Designing an antibody Fv against Pyrococcus abyssi QueD

Target, the putative 6-carboxy-5,6,7,8-tetrahydropterin synthase QueD: MKRVVSIKRRIYWTKEFDSSHFLELEYESKCRRLHGHTYRVEVEIEGEPNEHGMIFDFNHLSELIKTLDHKVIVSEKWVRYEEGYVLIEKNDKLLKLPRSEVVVIDKPNVTAEYIAEWISERILENAGENVREIRVRVWEDPRSYAEITLTLKPQGS

Starting Fv, numbered sequentially along each chain: VH: QVQLVESGGGVVQPGRSLRLSCTASGFTFSSYRMHWVRQAPAKGLEWVATISYDGSNKQYADSVKGRFTFSRDNSQDTLYLQLNSLRPEDTAVYYCAKEYYSGEWYFDYWGQGTMVTVSS VL: AIRMTQSPSSFSASTGDRVTITCRASQGISSYVAWYQQKSGKAPKFLIYKASTLQSGVPSRFSGSGSGTDFTLTINSLQSEDFATYYCQQYYSYPLTFGQGTRVEIT

The two are predicted to dock like this:
């Protein structure tokens, strides 16, 4: 008589990255100033092993987070481009930075919630039909995080 | 996984209009900058237009500016390209293309294209 | 607009050959170059970004190099599925522009 009823498989991955940003807010806050965090990203992916025995390739996660590390993260809404440079204009700031030092995200602000969404979306586009759930947590300090959970369309068994 | 499917091409006379569509699946469409790129018969690739994730910012090649209008409907995961005042030199296969992420303006996924022929 | 000039326009090769395609920009563009493969009647397929970084799933026989104005795509040991037209594309500034293409044909 078997004692196992079902098997759920999950992988966990984590990485820190250092980035600078600021928030667009209608009210006064120190978060409107350019400042930095050591972010921690936690990724959980539930699914079945693919033909290589993996639910998701950790190298994809590592390469994705590398694109954020040691960068200034800004909203697409705040930027203009001049050959080789990104011009950032918002909150009475005017910054001109080399393009390689900036990550422009397609979100209206650069909150932990939007960073987590941005990461989850890039994981999703590389997820096979074997993946059922993607969970991303972004910690902007040791005490607080934002979490995005993507529940994917069920696959046939 | 990522799929882009263009439609709306056809044969039309100079001066006429067409509306191209591109439906997307397999990614969070509303979070990506999208493009149109065209290819005349037996010719190279030409970038045509770019639209921001929310549709608020658009850029056009000089050859089509003022005649083409790019839009998106994020509720239906669909791009549109309105082609007005068509000229014979607009004859091409039109591809929609997905940008990898903002600030990196290369195209990691392409549709199969829709043919537009402009002739008398 | 930044002009991208590919050479050669075409050449013939056999399976197993080492193929080199060059692309020259009309001004310095750092490493903002992508490469695409297009087979007849098909959409372009993305191969390389940042001049030298292979997209996931692209065979390791493909490599890219260069910075500034001169860029190279190399296929180290040509396979039967590699007969196609190859395009470089600059993404340094708008308007985005492509090379005219290099057709690799079977001998």
């Amino acid at each position: 008589m078997k004692r196992v009823v079902s098997i759920k498989r999950r992988i966990y991955w984590t990485k820190e990255f250092d980035s600078s940003h600021f928030l667009e807010l209608e009210y006064e806050s120190k978060c409107r100033r350019l400042h930095g965090h050591t972010y921690r990203v936690e990724v959980e992916i539930e699914g079945e092993p693919n033909e290589h025995g993996m639910i998701f390739d950790f190298n994809h996660l590592s390469e994705l987070i590398k694109t954020l590390d040691h960068k200034v993260i800004v909203s697409e809404k705040w930027v203009r481009y001049e050959e080789g440079y990104v011009l950032i204009e918002k909150n009475d700031k005017l910054l001109k930075l080399p393009r390689s030092e900036v990550v422009v995200i397609d979100k209206p602000n650069v909150t932990a919630e939007y960073i987590a969404e941005w990461i989850s979306e890039r994981i999703l586009e590389n997820a096979g039909e074997n993946v059922r759930e993607i969970r991303v947590r972004v910690w902007e300090d040791p005490r607080s995080y934002a979490e995005i959970t993507l529940t994917l369309k069920p696959q046939g068994s | 996984q990522v799929q882009l499917v263009e439609s709306g091409g056809g044969v039309v006379q100079p001066g006429r209009s067409l509306r191209l569509s591109c439906t997307a699946s397999g990614f969070t469409f509303s979070s990506y900058r999208m493009h149109w790129v065209r290819q005349a018969p037996a010719k190279g690739l030409e970038w045509v237009a770019t639209i921001s994730y929310d549709g608020s910012n658009k850029q056009y090649a000089d050859s089509v500016k003022g005649r083409f209008t790019f839009s998106r409907d994020n509720s239906q995961d669909t791009l549109y390209l309105q082609l007005n005042s068509l000229r014979p030199e607009d004859t091409a296969v039109y591809y929609c293309a997905k940008e990898y992420y903002s600030g990196e303006w290369y195209f990691d996924y392409w549709g199969q294209g829709t043919m537009v022929t402009v002739s008398s | 607009a930044i002009r991208m000039t590919q050479s050669p326009s075409s050449f013939s090769a056999s399976t197993g050959d080492r193929v080199t395609i060059t692309c020259r920009a009309s001004q310095g563009i750092s490493s903002y170059v992508a490469w695409y493969q297009q087979k007849s009647g098909k959409a372009p397929k993305f191969l390389i970004y940042k001049a030298s970084t292979l997209q996931s799933g692209v065979p390791s026989r493909f490599s890219g190099s260069g910075s500034g104005t001169d860029f190279t795509l190399t296929i180290n040991s040509l396979q039967s599925e590699d007969f196609a037209t190859y395009y470089c594309q600059q993404y340094y500034s708008y308007p985005l522009t492509f090379g005219q293409g290099t057709r690799v044909e079977i001998t």

All structures were predicted, and each effect came from comparing the computed interfaces rather than from measurement.

1. VH Y53S+E99V was predicted to be probably deleterious, so the starting Fv remained the reference, the best design so far. In CDR-H2, VH Tyr53 had rested against target Glu76, Lys77, Asp106 and Lys107, whereas serine only hydrogen-bonded to Glu76. VH position 99, in CDR-H3, had no lasting contact as either residue. Losing the broad aromatic surface was the likelier cost, although the mutations were not separated.

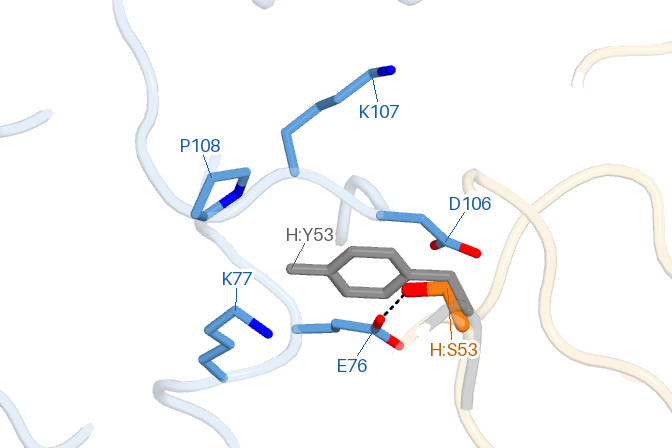
VH Y53S beside target Glu76, Lys77, Asp106 and Lys107, with the old side chain gray, the new one orange and target residues blue. Dashes in these pictures mark polar contacts in a single prediction; some don't hold up in repeat predictions, and the text doesn't count them.

2. VL Y94W was predicted to be neutral and was not kept. Neither ring at this CDR-L3 position engaged the target, so the extra bulk presumably had nothing to cover. Elsewhere, VH Tyr32 gained a hydrogen bond to target Arg122, while VH Arg33 lost its salt bridge to target Glu76.

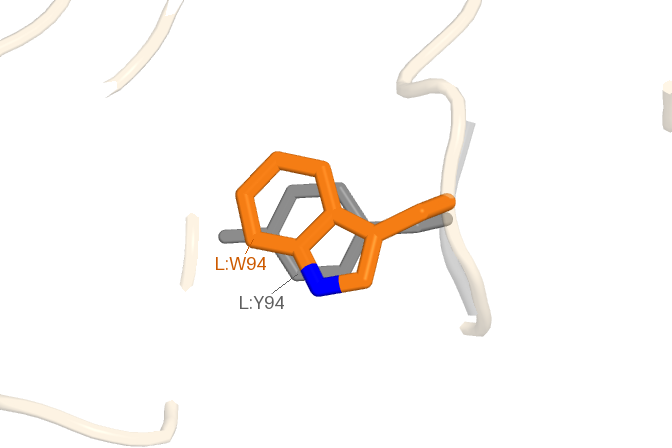
VL Y94W, with no target residue near enough to draw.

3. With VH E99V+E104T, predicted affinity stayed level and the reference stood. The mutations removed negative charges from CDR-H3 at positions without a consistent target partner. Nearby, VH Tyr100 settled against target Arg122, and VH Tyr101 traded target Thr67 for Val103, with no evident net benefit.

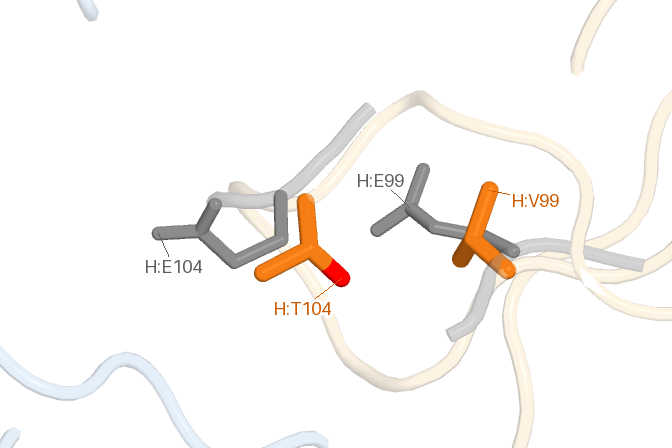
VH E99V+E104T, with no target residue in drawing range.

4. VH T50V+Q59Y+E99V made no appreciable difference to predicted binding and was set aside. VH positions 50 and 59 in CDR-H2, like position 99, held no persistent contact before or after. VH Tyr100 again engaged target Arg122 and VH Tyr101 reached target Val103, so added contacts did not necessarily mean a better design.

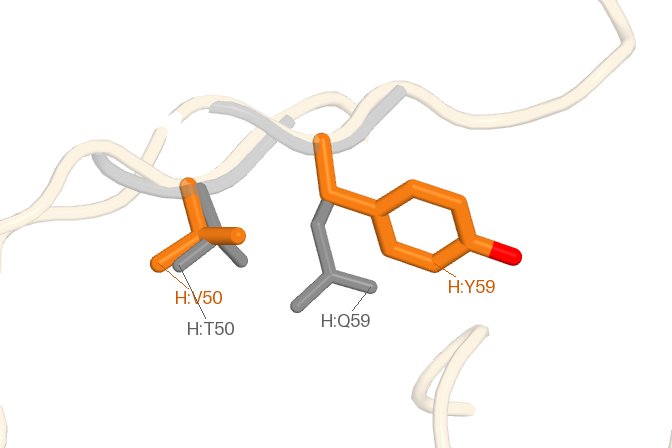
VH T50V+Q59Y, with no target residue close enough to show.

5. VH N57K+Y100W+G103N was predicted to stabilize the complex and became the reference. In CDR-H2, VH Asn57 had only grazed target Glu76; lysine formed a salt bridge with it and hydrogen-bonded to the target backbone at Glu76 and Val79. In CDR-H3, VH Tyr100 had brushed target Arg122 and Glu125, whereas tryptophan hydrogen-bonded to both and lay against target Thr67. VH Asn103 kept glycine's backbone bond to target Arg99, and added packing against target Tyr81 and Val104 and hydrogen bonds to the backbone of Val102 and Val104. Any of these gains could have outweighed the losses, which included the salt bridge from VH Arg33 to target Glu76.

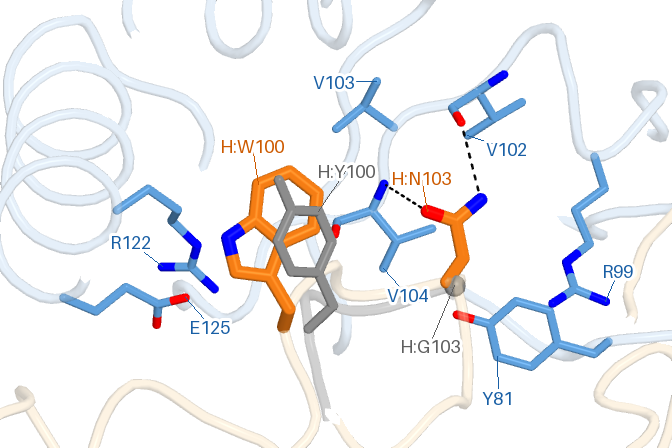
VH Y100W+G103N with target Tyr81, Arg99, Val102, Val104, Arg122 and Glu125.

6. After VH S56D+K57N+E99V+W100Y+N103G, predicted affinity rose slightly. This undid step 5, leaving a new reference that differed from the start only by VH S56D+E99V. VH Asp56 formed a salt bridge with target Lys77, where serine had lacked a stable contact. VH Asn57 let go of the target, VH Gly103 kept only its backbone bond, and VH Tyr100 lay against target Arg122 and Glu125. VH Arg33 also regained target Glu76. Better charge pairing at target Glu76 and Lys77 may have compensated for the surrendered contacts, but no single mutation could be credited.

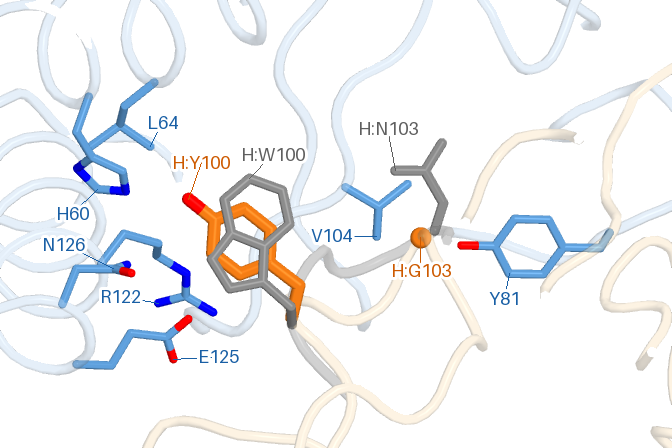
VH W100Y+N103G with target His60, Tyr81, Val104, Arg122 and Glu125.

7. VH D56S + VL Y91H was predicted to be neutral, leaving the reference in place. The salt bridge from VH position 56 to target Lys77 became a hydrogen bond. In CDR-L3, VL His91 bonded to target Arg99 through its backbone just as tyrosine had, which may explain why the side chain could be exchanged.

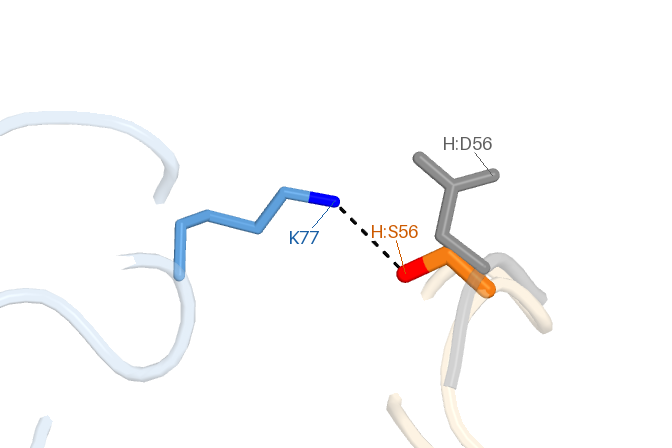
VH D56S next to target Lys77.

8. VH D56S+Y106F was predicted to weaken binding and was dropped. Serine again offered target Lys77 a hydrogen bond in place of a salt bridge. VH position 106 in CDR-H3 had no sustained target contact with or without its hydroxyl. Since step 7 had tolerated VH Ser56, that hydroxyl may have supported the loop, but the contacts did not explain the difference.

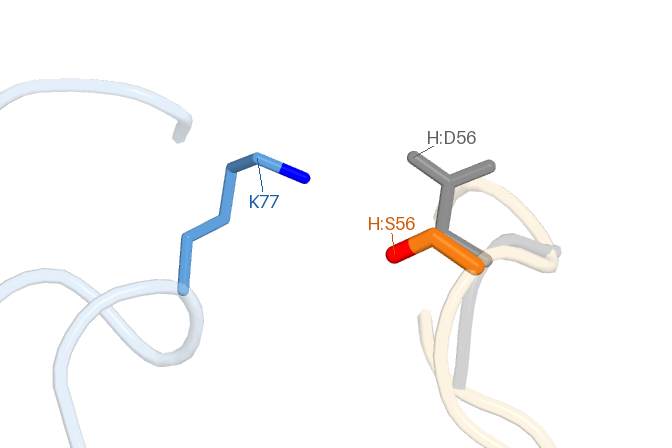
VH D56S and target Lys77.

9. VH D56S+Q59Y left predicted affinity essentially unchanged and was not adopted. VH Ser56 hydrogen-bonded to target Lys77, and VH Tyr59, like glutamine, found no regular partner. VH Tyr53 lost its packing against target Glu76 and Lys77, while VH Tyr101 gained target Thr67. As in step 7, the VH Asp56 salt bridge appeared dispensable in some combinations.

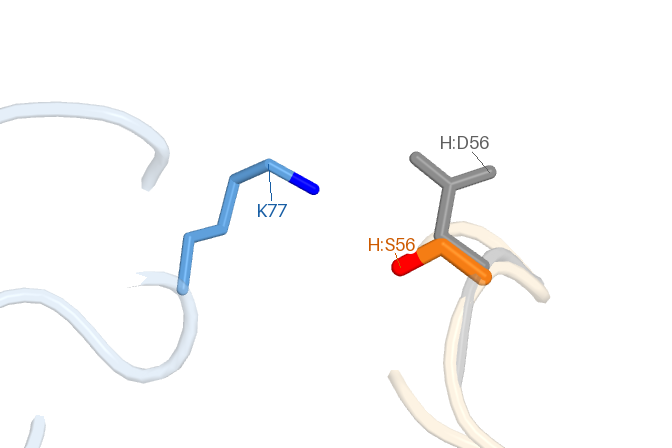
Target Lys77 beside the VH D56S mutation.

10. VH T28V+G103N was predicted to be slightly beneficial, and both mutations entered the reference. In CDR-H1, VH Val28 leaned on target Glu121 as threonine had. VH Asn103 again reached target Tyr81 and Val104 and hydrogen-bonded to the backbone of Val102, while retaining the bond to Arg99. VH Tyr100 also gained a hydrogen bond to target His60. An amide suits the exposed backbone of a strand, making asparagine a plausible contributor, though it was not tested alone.

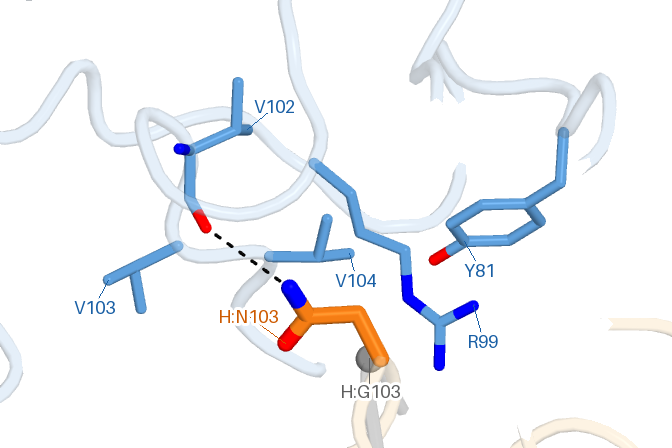
VH G103N among target Tyr81, Arg99, Val102, Val103 and Val104.

11. VH V28S+D56S+N103G was predicted to destabilize the complex and was discarded. VH Ser28 added a hydrogen bond to target Glu121, but VH Ser56 gave up the salt bridge to target Lys77. VH Gly103, lacking a side chain, lost target Tyr81, Val102 and Val104, and VH Tyr100 released target His60. Together these losses seemed to outweigh the new polar contacts.

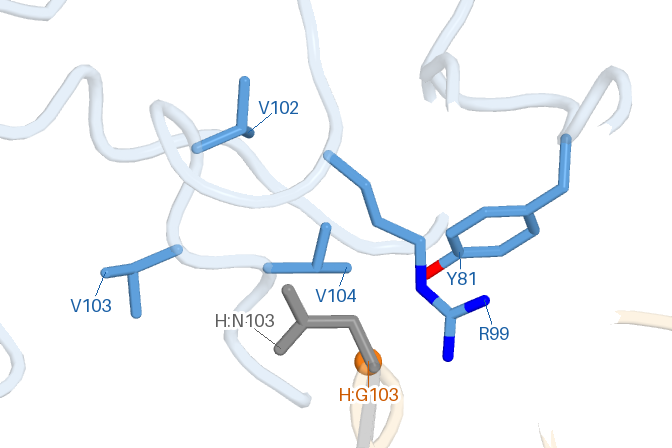
VH N103G with target Tyr81, Arg99, Val102 and Val104.

12. For VH Y100T, the prediction was neutral, and tyrosine stayed. Threonine lost the hydrogen bond to target His60 and the packing against Arg122, but its own backbone still bonded to Arg122, and it gained a hydrogen bond to target Glu125. This single mutation suggested that an aromatic ring was optional here.

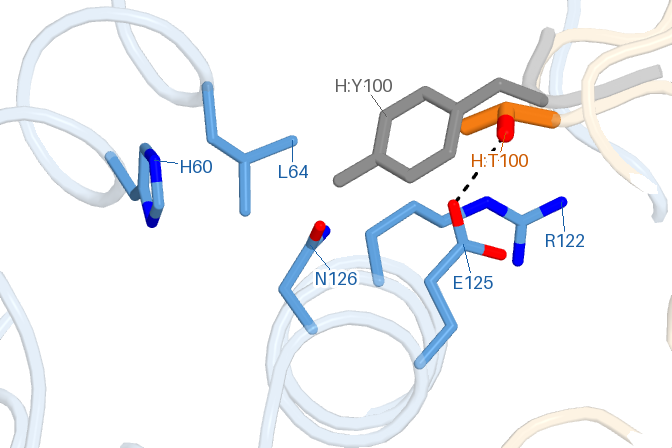
VH Y100T near target His60, Leu64, Arg122 and Glu125.

13. With VH V28T+D56S+N103D, predicted affinity fell, and the reference was retained. VH Thr28 still touched target Glu121, while VH Ser56 scarcely reached target Lys77. VH Asp103 preserved the packing against target Tyr81 and Val104 but bonded to the backbone of Val104 instead of Val102. Placing a charge against these largely nonpolar side chains may have been costly, as may the loosened hold on target Lys77.

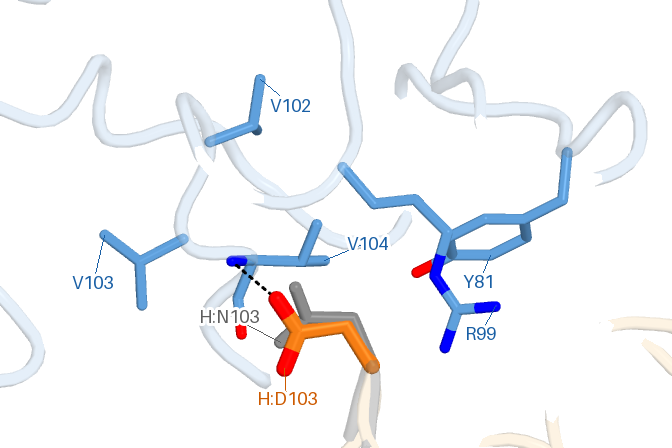
VH N103D beside target Tyr81, Arg99, Val102 and Val104.

14. VH S31Y+Y101L+Y109H probably weakened predicted binding and was not carried forward. In CDR-H1, VH Ser31 had hydrogen-bonded to target Lys107, Glu121 and Arg122, whereas tyrosine merely rested against the first two. In CDR-H3, VH Leu101 still packed against target Thr67 and Trp118 but lost Leu64 and the hydrogen bond to Thr67. VH His109 hardly reached target Glu125, which tyrosine had contacted. Each mutation gave something up, so none could be singled out.

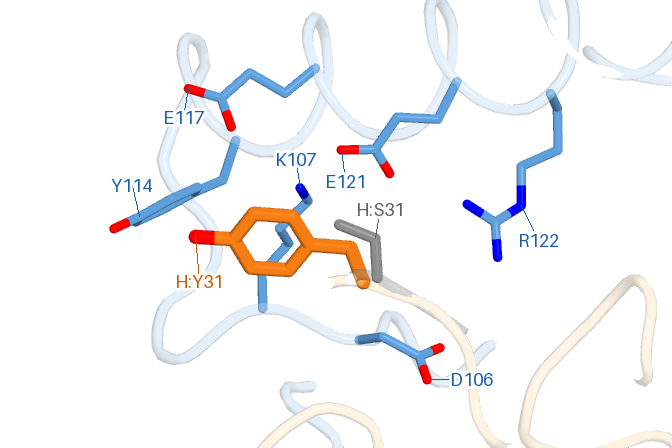
VH S31Y with target Lys107, Glu121 and Arg122.

The best design overall was the reference from step 10, carrying VH T28V+S56D+E99V+G103N and an unchanged VL. It was predicted to bind far better than the starting Fv, and its interface was modelled with confidence.

Final Fv: VH: QVQLVESGGGVVQPGRSLRLSCTASGFVFSSYRMHWVRQAPAKGLEWVATISYDGDNKQYADSVKGRFTFSRDNSQDTLYLQLNSLRPEDTAVYYCAKVYYSNEWYFDYWGQGTMVTVSS VL: AIRMTQSPSSFSASTGDRVTITCRASQGISSYVAWYQQKSGKAPKFLIYKASTLQSGVPSRFSGSGSGTDFTLTINSLQSEDFATYYCQQYYSYPLTFGQGTRVEIT

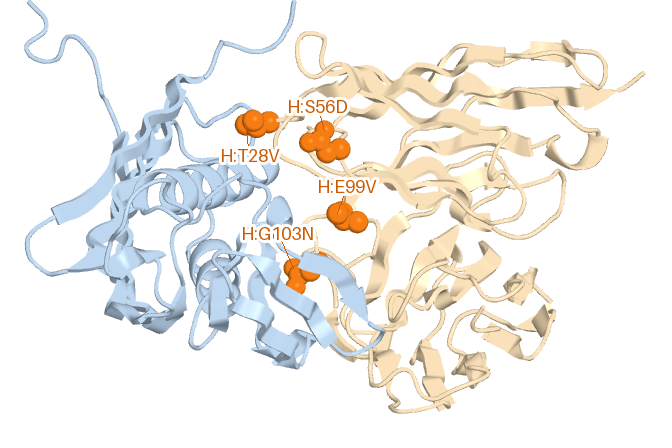
The whole final complex, with the target pale blue, the Fv pale orange and the side chains that differ from the start as orange spheres.

The predictions favored an interface carried mainly by VH. In CDR-H2, they favored aromatic VH Tyr53 across the charged target patch of Glu76, Lys77, Asp106 and Lys107. Complementary charges surrounded it: VH Arg33 for target Glu76, and VH Asp54 and Asp56 for target Lys77, although serine sometimes sufficed at VH position 56. In CDR-H3, they favored a neutral amide at VH position 103 against the target strand from Val102 to Val104, with VH Tyr101 against target Leu64, Thr67 and Trp118. Small, polar VH Ser31 suited target Lys107 and Glu121, VH Lys98 paired with target Glu125, and the rings of VH Trp105 and VL Tyr32 lay against target Arg99. VH position 100 accepted either tyrosine or threonine.

The predictions disfavored combinations that paired VH Ser56 with glycine or aspartate at VH position 103, or with VH Phe106. They probably also disfavored those that shrank VH Tyr53, or enlarged VH Ser31 while replacing VH Tyr101 and Tyr109. Steps confined to positions without target contacts brought no predicted gain.